# Reading a nanobody interface through its substitutions

The target is a DUF5678 domain-containing protein.

Target sequence: MTKYKKYFQEMRGANQEAFKQFRKIHDLFATDRVRYQDDFNREGQKIMEIIQEWEKRLCSRMEGGKNSVYSANLSEKFRNEIRSEFPKIDLVGVRLTFAA

Starting nanobody, numbered sequentially along the chain: ELQLVESGGGLVQAGGSLTVSCAASGFTFSSYWLGWSRQAPGKERELVAAISSDGLTEYADTVKGRFTISRDNAKNTLYLQMNSLKPEDTAMYYCAAADERNRYIDLLKDAYWGQGTQVTVSG

This is the structural model for those sequences.
Amino acid sequence: MTKYKKYFQEMRGANQEAFKQFRKIHDLFATDRVRYQDDFNREGQKIMEIIQEWEKRLCSRMEGGKNSVYSANLSEKFRNEIRSEFPKIDLVGVRLTFAA
Amino acid sequence: ELQLVESGGGLVQAGGSLTVSCAASGFTFSSYWLGWSRQAPGKERELVAAISSDGLTEYADTVKGRFTISRDNAKNTLYLQMNSLKPEDTAMYYCAAADERNRYIDLLKDAYWGQGTQVTVSG
């Protein structure tokens, strides 16, 4: 298990109810965007706030934050673990209205 | 200043293929949601395909499996490869761009748009 997968699991475990609710609405949104868009954005915003806080902690653990290239790589790898679990997460806060 | 210039439209026979392109300038291309919309005569503009900064793609059901959206961040260029074209695909095709960092984006309503490129499918 990579350290980024472990860190993602720690974040999810510490925020278990929020991630449980978001997984439910994320999967429903993937099947019917129009019906679940508002719930997806609402629950997704909570998840984005958690991700931002944990990402900040991850970058701060690099002591002094002196290596911005290294911190950017860390952030991207952490985000990739999240996208692996929640493929539609980039759509939080985004409305794509397709014609029926 | 932000500019989106579509090109590659033309006349094509039903069943044929065509690629339209969108050249972008004046913004940080790699951090934007991008998309294609189209508008046929007498119809409302509709979203056809969208792609996130990280490559997540989404398609209208009417084009899924036939159209492929892609982006080349090194060239600041968005593409739409259209295969198995039908007369119903005839429309003005518009490139769209919306800053992914904005809190709430409706790609159809809130995006910047180009001038469009005409695609006409005969037969």

All structures and binding effects here are computed rather than measured, and may be mistaken.

## CDR2 and CDR3

The first design changes the binder's glutamate 58 to tryptophan in CDR2, and aspartate 106 to glutamine and leucine 107 to glutamate in CDR3. The starting nanobody, our incumbent, cannot be placed reliably on the target, so its contacts are unknown. The predicted consequence is impaired binding. The variant's placement is also uncertain, leaving the loss unexplained.

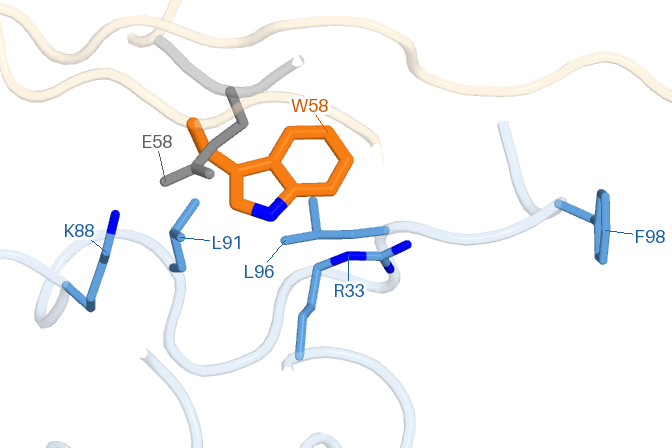
Glutamate 58 to tryptophan near target Arg33 and Lys88, with the old side chain gray, the new orange and target residues blue. In every panel, a dashed line is a polar contact in that particular model; the text counts only contacts that most of the models share.

Taken alone, leucine 108 to aspartate in CDR3 is expected to bind about as tightly as the incumbent. There are no dependable contacts to interpret, and the substitution is not kept.

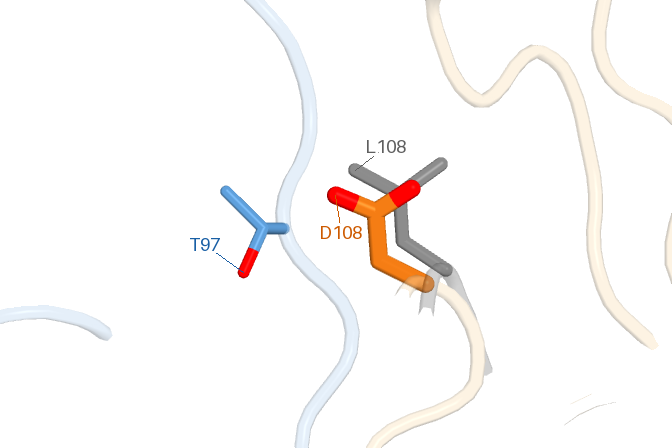
Leucine 108 to aspartate, with target Thr97.

Glutamate 58 to lysine reverses a charge in CDR2. The calculations indicate that this disfavors complex formation. The acid may be useful, though neither model establishes a partner for it.

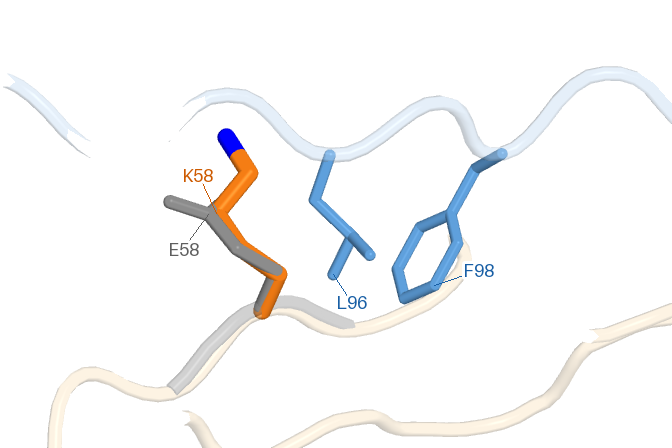
Glutamate 58 to lysine near target Leu96 and Phe98, with the old binder laid onto the new pose.

Isoleucine 105 to alanine trims a CDR3 side chain to a methyl group. This variant is a worse predicted binder than the incumbent. Lost hydrophobic surface is a possible cause, but the geometry is too uncertain to tell.

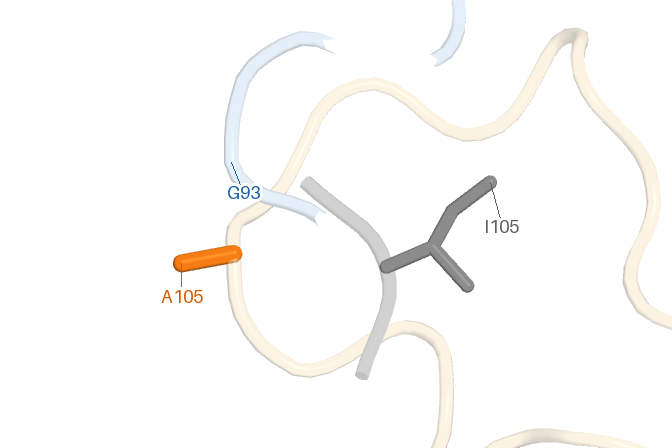
Isoleucine 105 to alanine near target Gly93, with the old binder laid onto the new pose.

The binder is next changed by alanine 50 to valine and serine 52 to glycine in CDR2, with tyrosine 104 to leucine in CDR3. What follows is weaker computed binding, which the unreliable poses cannot trace to any one substitution.

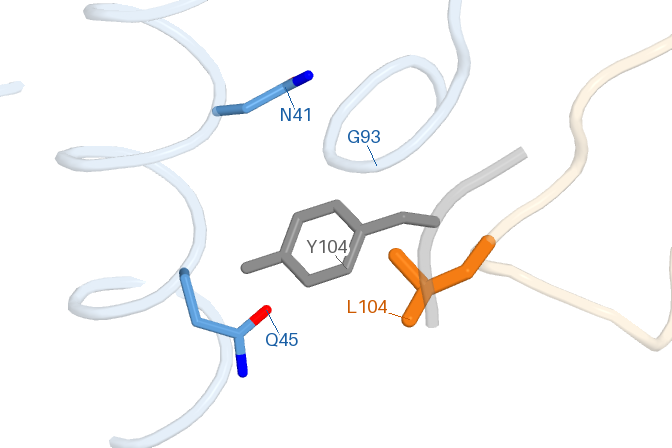
Tyrosine 104 to leucine, with target Asn41, Gln45 and Gly93.

On its own, isoleucine 105 to histidine is predicted to bind less tightly than the incumbent, still the starting sequence. Contacts remain unresolved, but this and the alanine result suggest a preference for a sizeable aliphatic side chain.

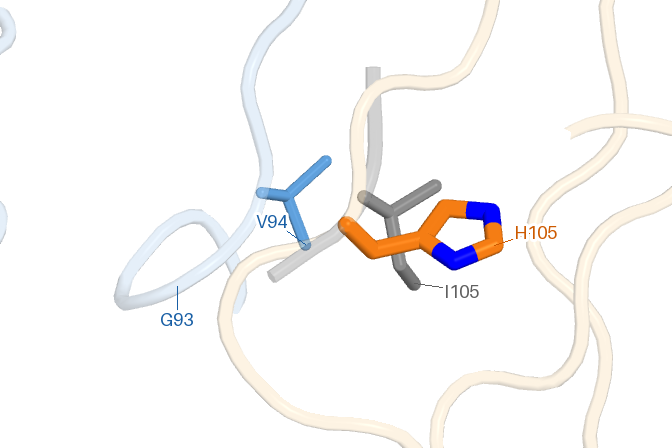
Isoleucine 105 to histidine, with target Gly93 and Val94.

Leucine 107 to phenylalanine puts an aromatic ring into CDR3. In the calculations it strongly favors complex formation, and this design becomes the incumbent. The nanobody now has a well-defined position: Phe107 rests against target Leu96 and forms a main-chain hydrogen bond with the backbone of target Arg95. Leucine has the same backbone, so the ring probably helps by packing better and holding the loop in place.

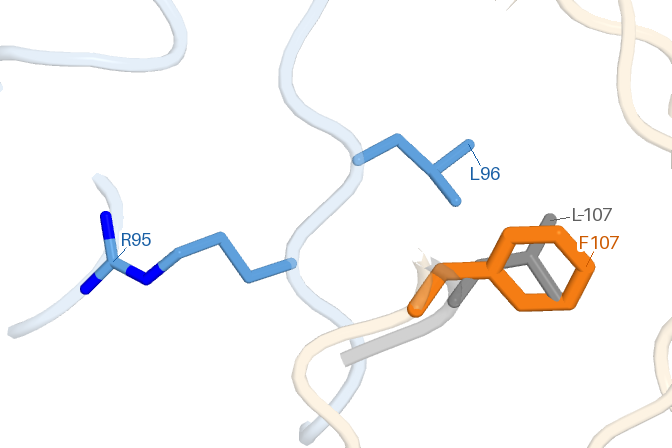
Leucine 107 to phenylalanine, with target Arg95 and Leu96.

## CDR3 along the target loop

Aspartate 106 to glycine removes a binder side chain that only grazes target Arg95. The variant is a far worse predicted binder and is dropped. It no longer docks convincingly. So light a contact hardly explains that; glycine's flexibility may unsettle the neighboring residues.

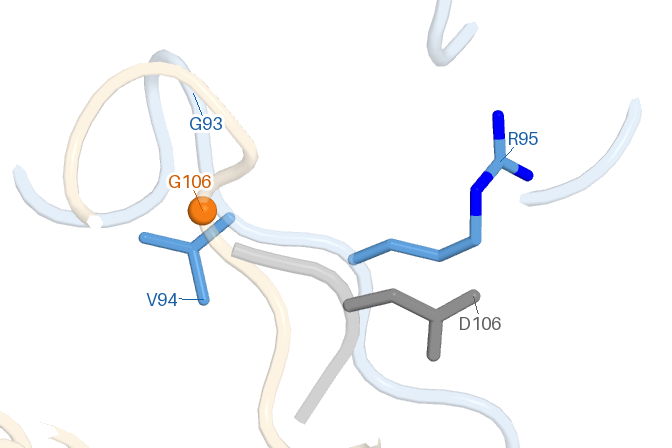
Aspartate 106 to glycine, laid onto the earlier pose, with target Gly93, Val94 and Arg95.

The next design combines isoleucine 105 to leucine, phenylalanine 107 to leucine and alanine 111 to phenylalanine. Ile105 pairs its backbone with target Gly93 and Arg95 and lies against Val94; Phe107 holds target Arg95 and Leu96; Ala111 has no consistent partner. Predicted binding is severely impaired, and the pose becomes uncertain. Losing the ring at 107 is the likeliest cause, given its effect alone.

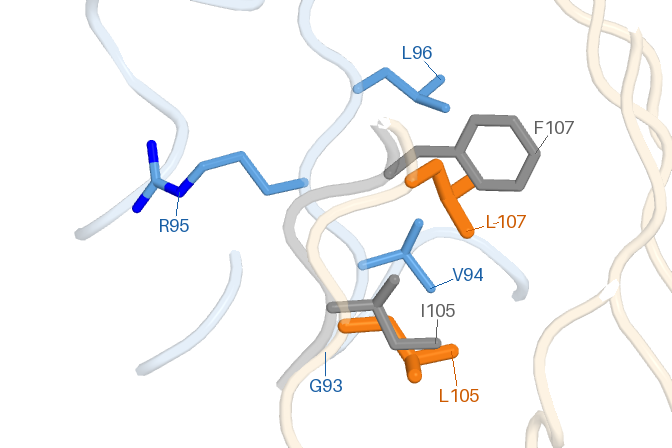
Isoleucine 105 and phenylalanine 107 each to leucine, with target Gly93 through Leu96.

Glutamate 100 to serine replaces a CDR3 residue with no lasting target contact. This variant is expected to bind more tightly and becomes the incumbent. Ser100 merely brushes target Val94, so the gain may instead come from removing a charge or easing the loop's conformation.

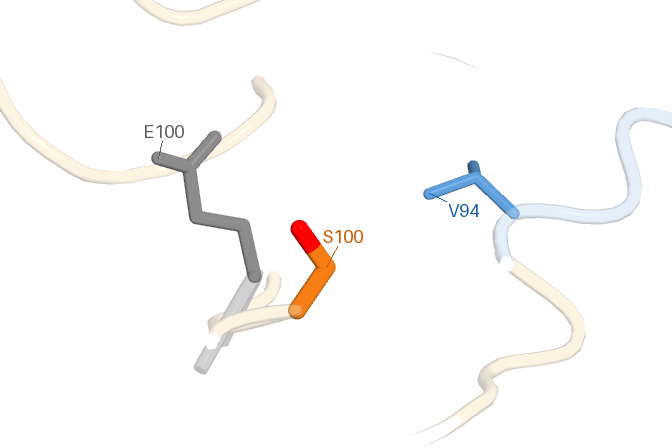
Glutamate 100 to serine, with target Val94.

## Polar and charged contacts

Glutamate 58 to tryptophan now comes alone. Glu58 forms salt bridges with target Arg33 and Lys88 while lying against Leu91, Leu96 and Phe98. The calculations strongly disfavor the resulting complex, and Glu58 stays. No reliable pose remains, plausibly because the bulky, neutral indole forfeits both salt bridges and crowds the site.

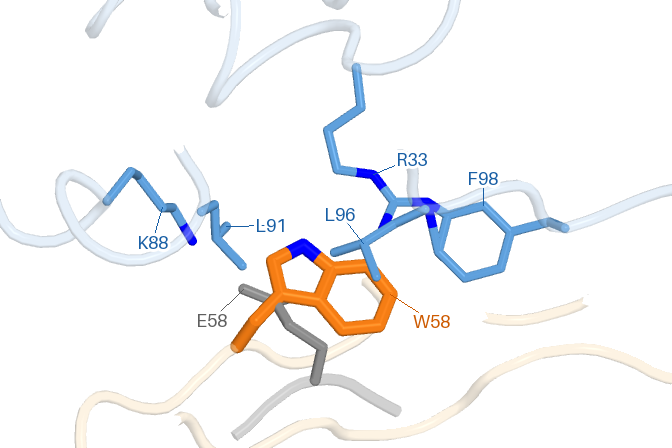
Glutamate 58 to tryptophan, with target Arg33, Lys88, Leu91, Leu96 and Phe98.

Tyrosine 104 to arginine replaces a residue that sits against target Asn41 and Gly93 and hydrogen-bonds to the Asn41 backbone. The result is a worse modelled binder than the incumbent. Arg104 only skims target Gly93, suggesting that a flexible, charged chain fits this surface less well than the ring.

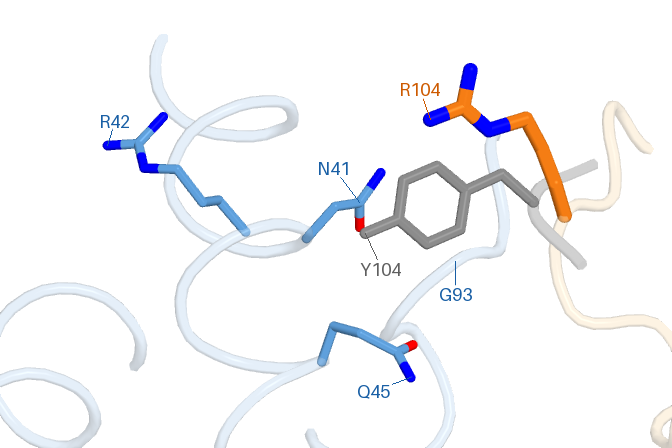
Tyrosine 104 to arginine, with target Asn41, Arg42, Gln45 and Gly93.

Aspartate 54 to isoleucine, isoleucine 105 to proline and phenylalanine 107 to asparagine come together. Asp54, in CDR2, makes a salt bridge with target Arg83 but lies near the like-charged target Asp90; the other two hold the target loop from Gly93 to Leu96. A large loss of predicted binding follows, and the incumbent stands. The variant has no trustworthy placement. Proline lacks a backbone NH and asparagine offers little hydrophobic surface, though the individual effects cannot be separated.

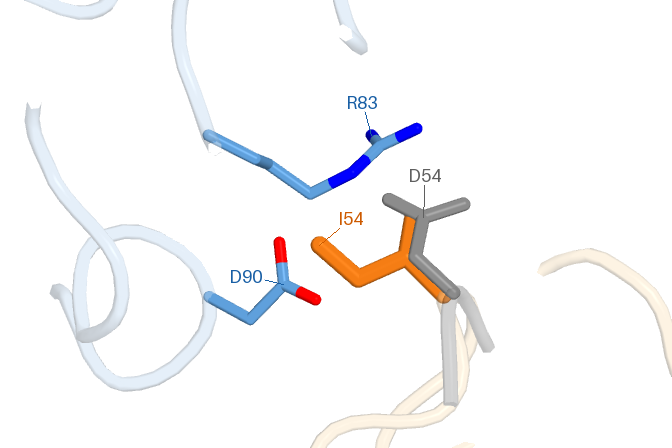
Aspartate 54 to isoleucine, laid onto the earlier pose, with target Arg83 and Asp90.

Another design takes aspartate 54 to glycine, serine 100 to proline and isoleucine 105 to leucine. Asp54 lies by target Arg83 and Asp90, Ser100 brushes target Val94, and Ile105 pairs with the target loop. The combination is predicted to bind more tightly and becomes the incumbent. Gly54 hydrogen-bonds through its backbone to target Asp90, while Pro100 and Leu105 preserve their predecessors' contacts. Relieving charge repulsion may outweigh the lost salt bridge, but the credit belongs to the set.

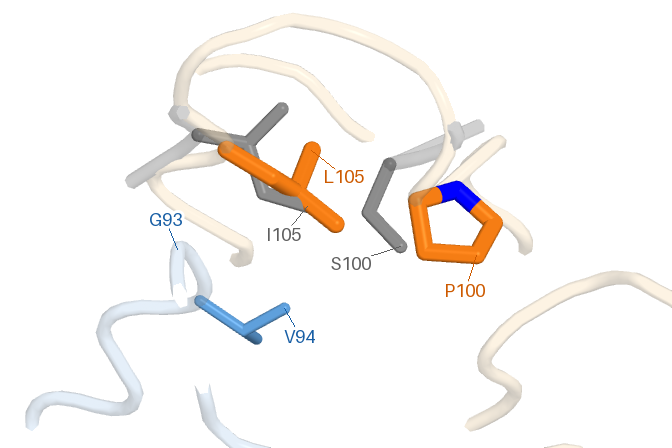
Isoleucine 105 to leucine and serine 100 to proline, with target Gly93 and Val94.

## Around target Asp90 to Phe98

Phenylalanine 107 to proline alters the residue that bonds to target Arg95 and covers Leu96. Computed complex formation is strongly disfavored, so Phe107 stays. Pro107 meets target Val94 and Leu96 but lacks the backbone bond, and binder Leu105 loses its hold on target Gly93, Val94 and Arg95. Binder Tyr104 now bonds to target Gly93, and binder Asp106 contacts target Leu96 and Thr97. Proline seems to force a poorer alignment of the two loops.

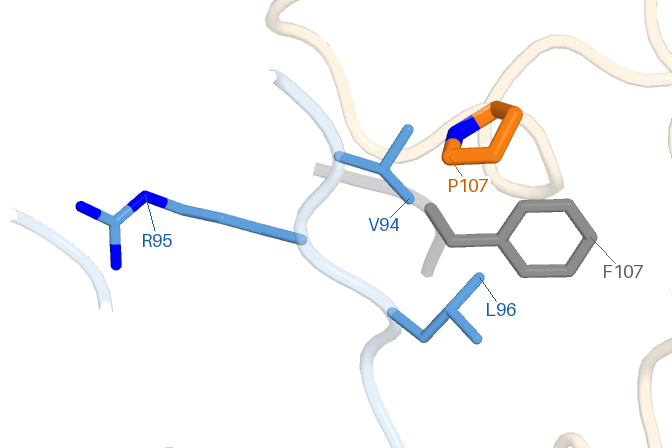
Phenylalanine 107 to proline, with target Val94, Arg95 and Leu96.

Tryptophan 33 to isoleucine in CDR1 accompanies glycine 54 to glutamine and tyrosine 59 to phenylalanine in CDR2. Trp33 hydrogen-bonds to the backbone of target Asp90 and nestles against that residue, Leu91, Val94 and Leu96. Gly54 also bonds to target Asp90, and Tyr59 grazes target Phe98. This is a far worse predicted binder than the incumbent. Ile33 scarcely reaches the hydrophobic patch, Gln54 meets target Arg83 and Asp90 without the hydrogen bond, and Phe59 remains peripheral. The missing indole is a plausible but unisolated cause.

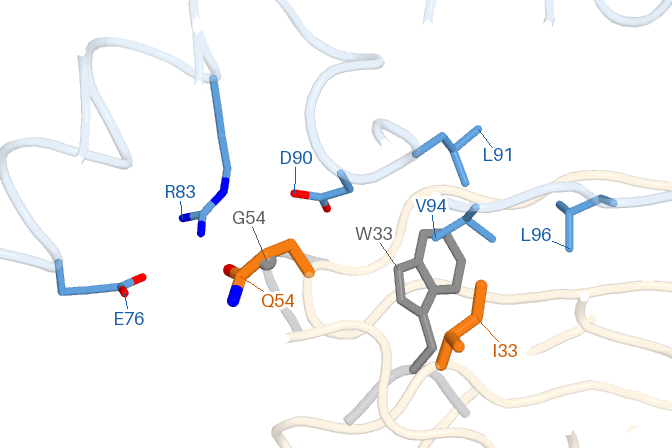
Tryptophan 33 to isoleucine and glycine 54 to glutamine, with target Arg83, Asp90, Leu91, Val94 and Leu96.

Leucine 105 to isoleucine restores the original residue beside target Gly93, Val94 and Arg95. Essentially no net effect on binding is predicted, and Leu105 stays. Ile105 makes the same backbone bonds and packing contact, so either isomer appears to fit.

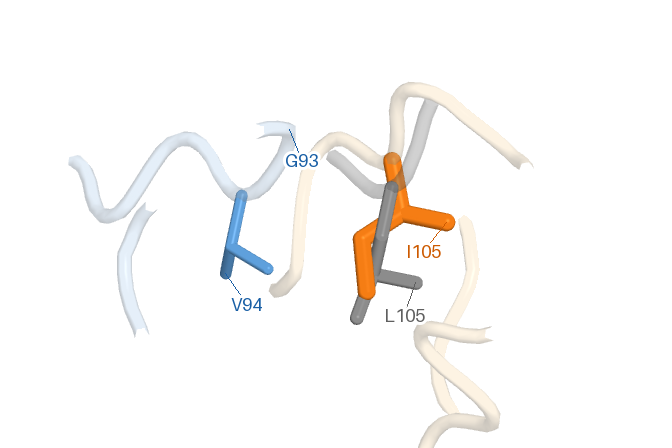
Leucine 105 to isoleucine, with target Gly93 and Val94.

Serine 53 to threonine and glycine 55 to lysine in CDR2 join leucine 105 to histidine. Ser53 and Gly55 lightly touch target Arg83 and Asp90 respectively, while Leu105 pairs with the target loop. The design is expected to bind less tightly than the incumbent. Thr53 and Lys55 make only glancing contacts. His105 keeps the bond to target Arg95 but loses the Gly93 bond and Val94 packing, which a new hydrogen bond from binder Asp106 to target Thr97 apparently cannot offset.

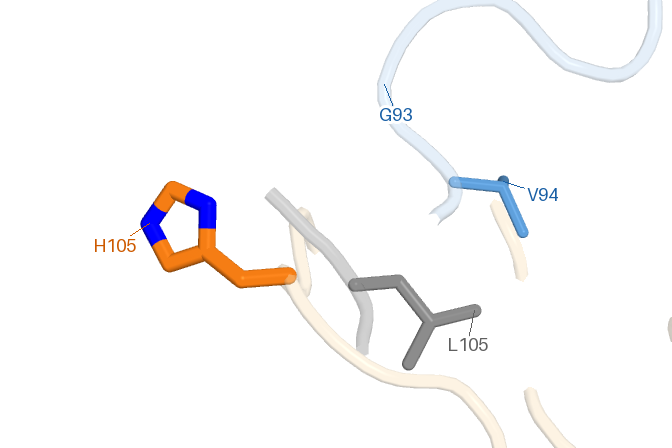
Leucine 105 to histidine, with target Gly93 and Val94.

Tyrosine 32 to histidine in CDR1 comes with leucine 105 to isoleucine and leucine 108 to aspartate. Tyr32 has no persistent partner, Leu105 lies along target Gly93 to Arg95, and Leu108 just reaches target Thr97. The calculations find the set roughly neutral toward complex formation, and the incumbent stays. His32 and Asp108 are as peripheral as their predecessors, which may explain the tolerance. Ile105 keeps its backbone bonds, though not the packing against target Val94.

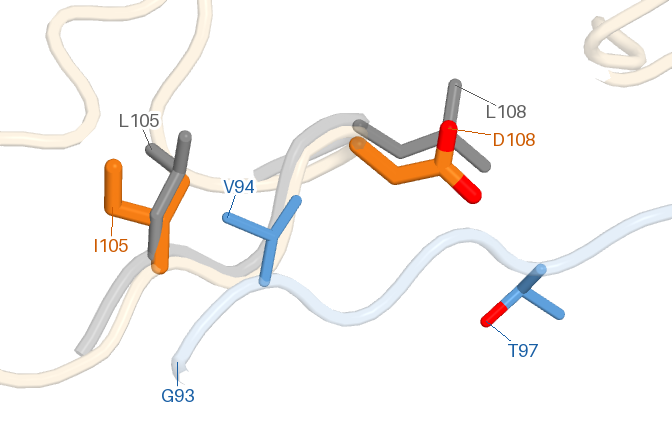
Leucine 105 to isoleucine and leucine 108 to aspartate, with target Gly93, Val94 and Thr97.

## The whole interface

The best design differs from the start by Gly54, Pro100, Leu105 and Phe107. It is predicted to bind far better, with a confidently modelled interface.

Its sequence: ELQLVESGGGLVQAGGSLTVSCAASGFTFSSYWLGWSRQAPGKERELVAAISSGGLTEYADTVKGRFTISRDNAKNTLYLQMNSLKPEDTAMYYCAAADPRNRYLDFLKDAYWGQGTQVTVSG

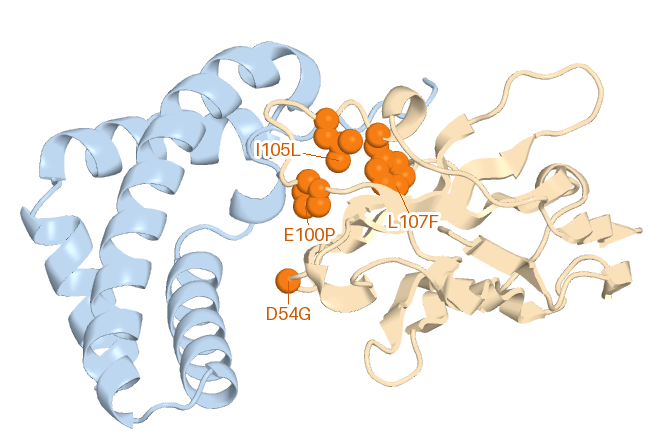
The final complex, with the target pale blue, the binder pale orange and side chains that differ from the start as orange spheres.

The predictions favor a binder whose CDR3 backbone pairs with target Gly93 and Arg95, with leucine or isoleucine at 105 beside target Val94 and phenylalanine at 107 on target Leu96. Tyrosine is preferred to arginine at 104, and aspartate to glycine at 106. At 100, serine improves on glutamate and proline is accommodated.

Outside CDR3, the models favor Glu58 bridging target Arg33 and Lys88. Combined substitutions also point, less firmly, to the broad ring of Trp33 over target Leu91, Val94 and Leu96, and to glycine at 54 beside target Asp90. The binder's Leu47, Ala50, Ser52, Leu56 and Ala60 complete the modelled surface, though none is tested alone.

The predictions argue against lysine or tryptophan at 58, alanine or histidine at 105, leucine or proline at 107, and substitutions likely to loosen or kink the paired CDR3 backbone.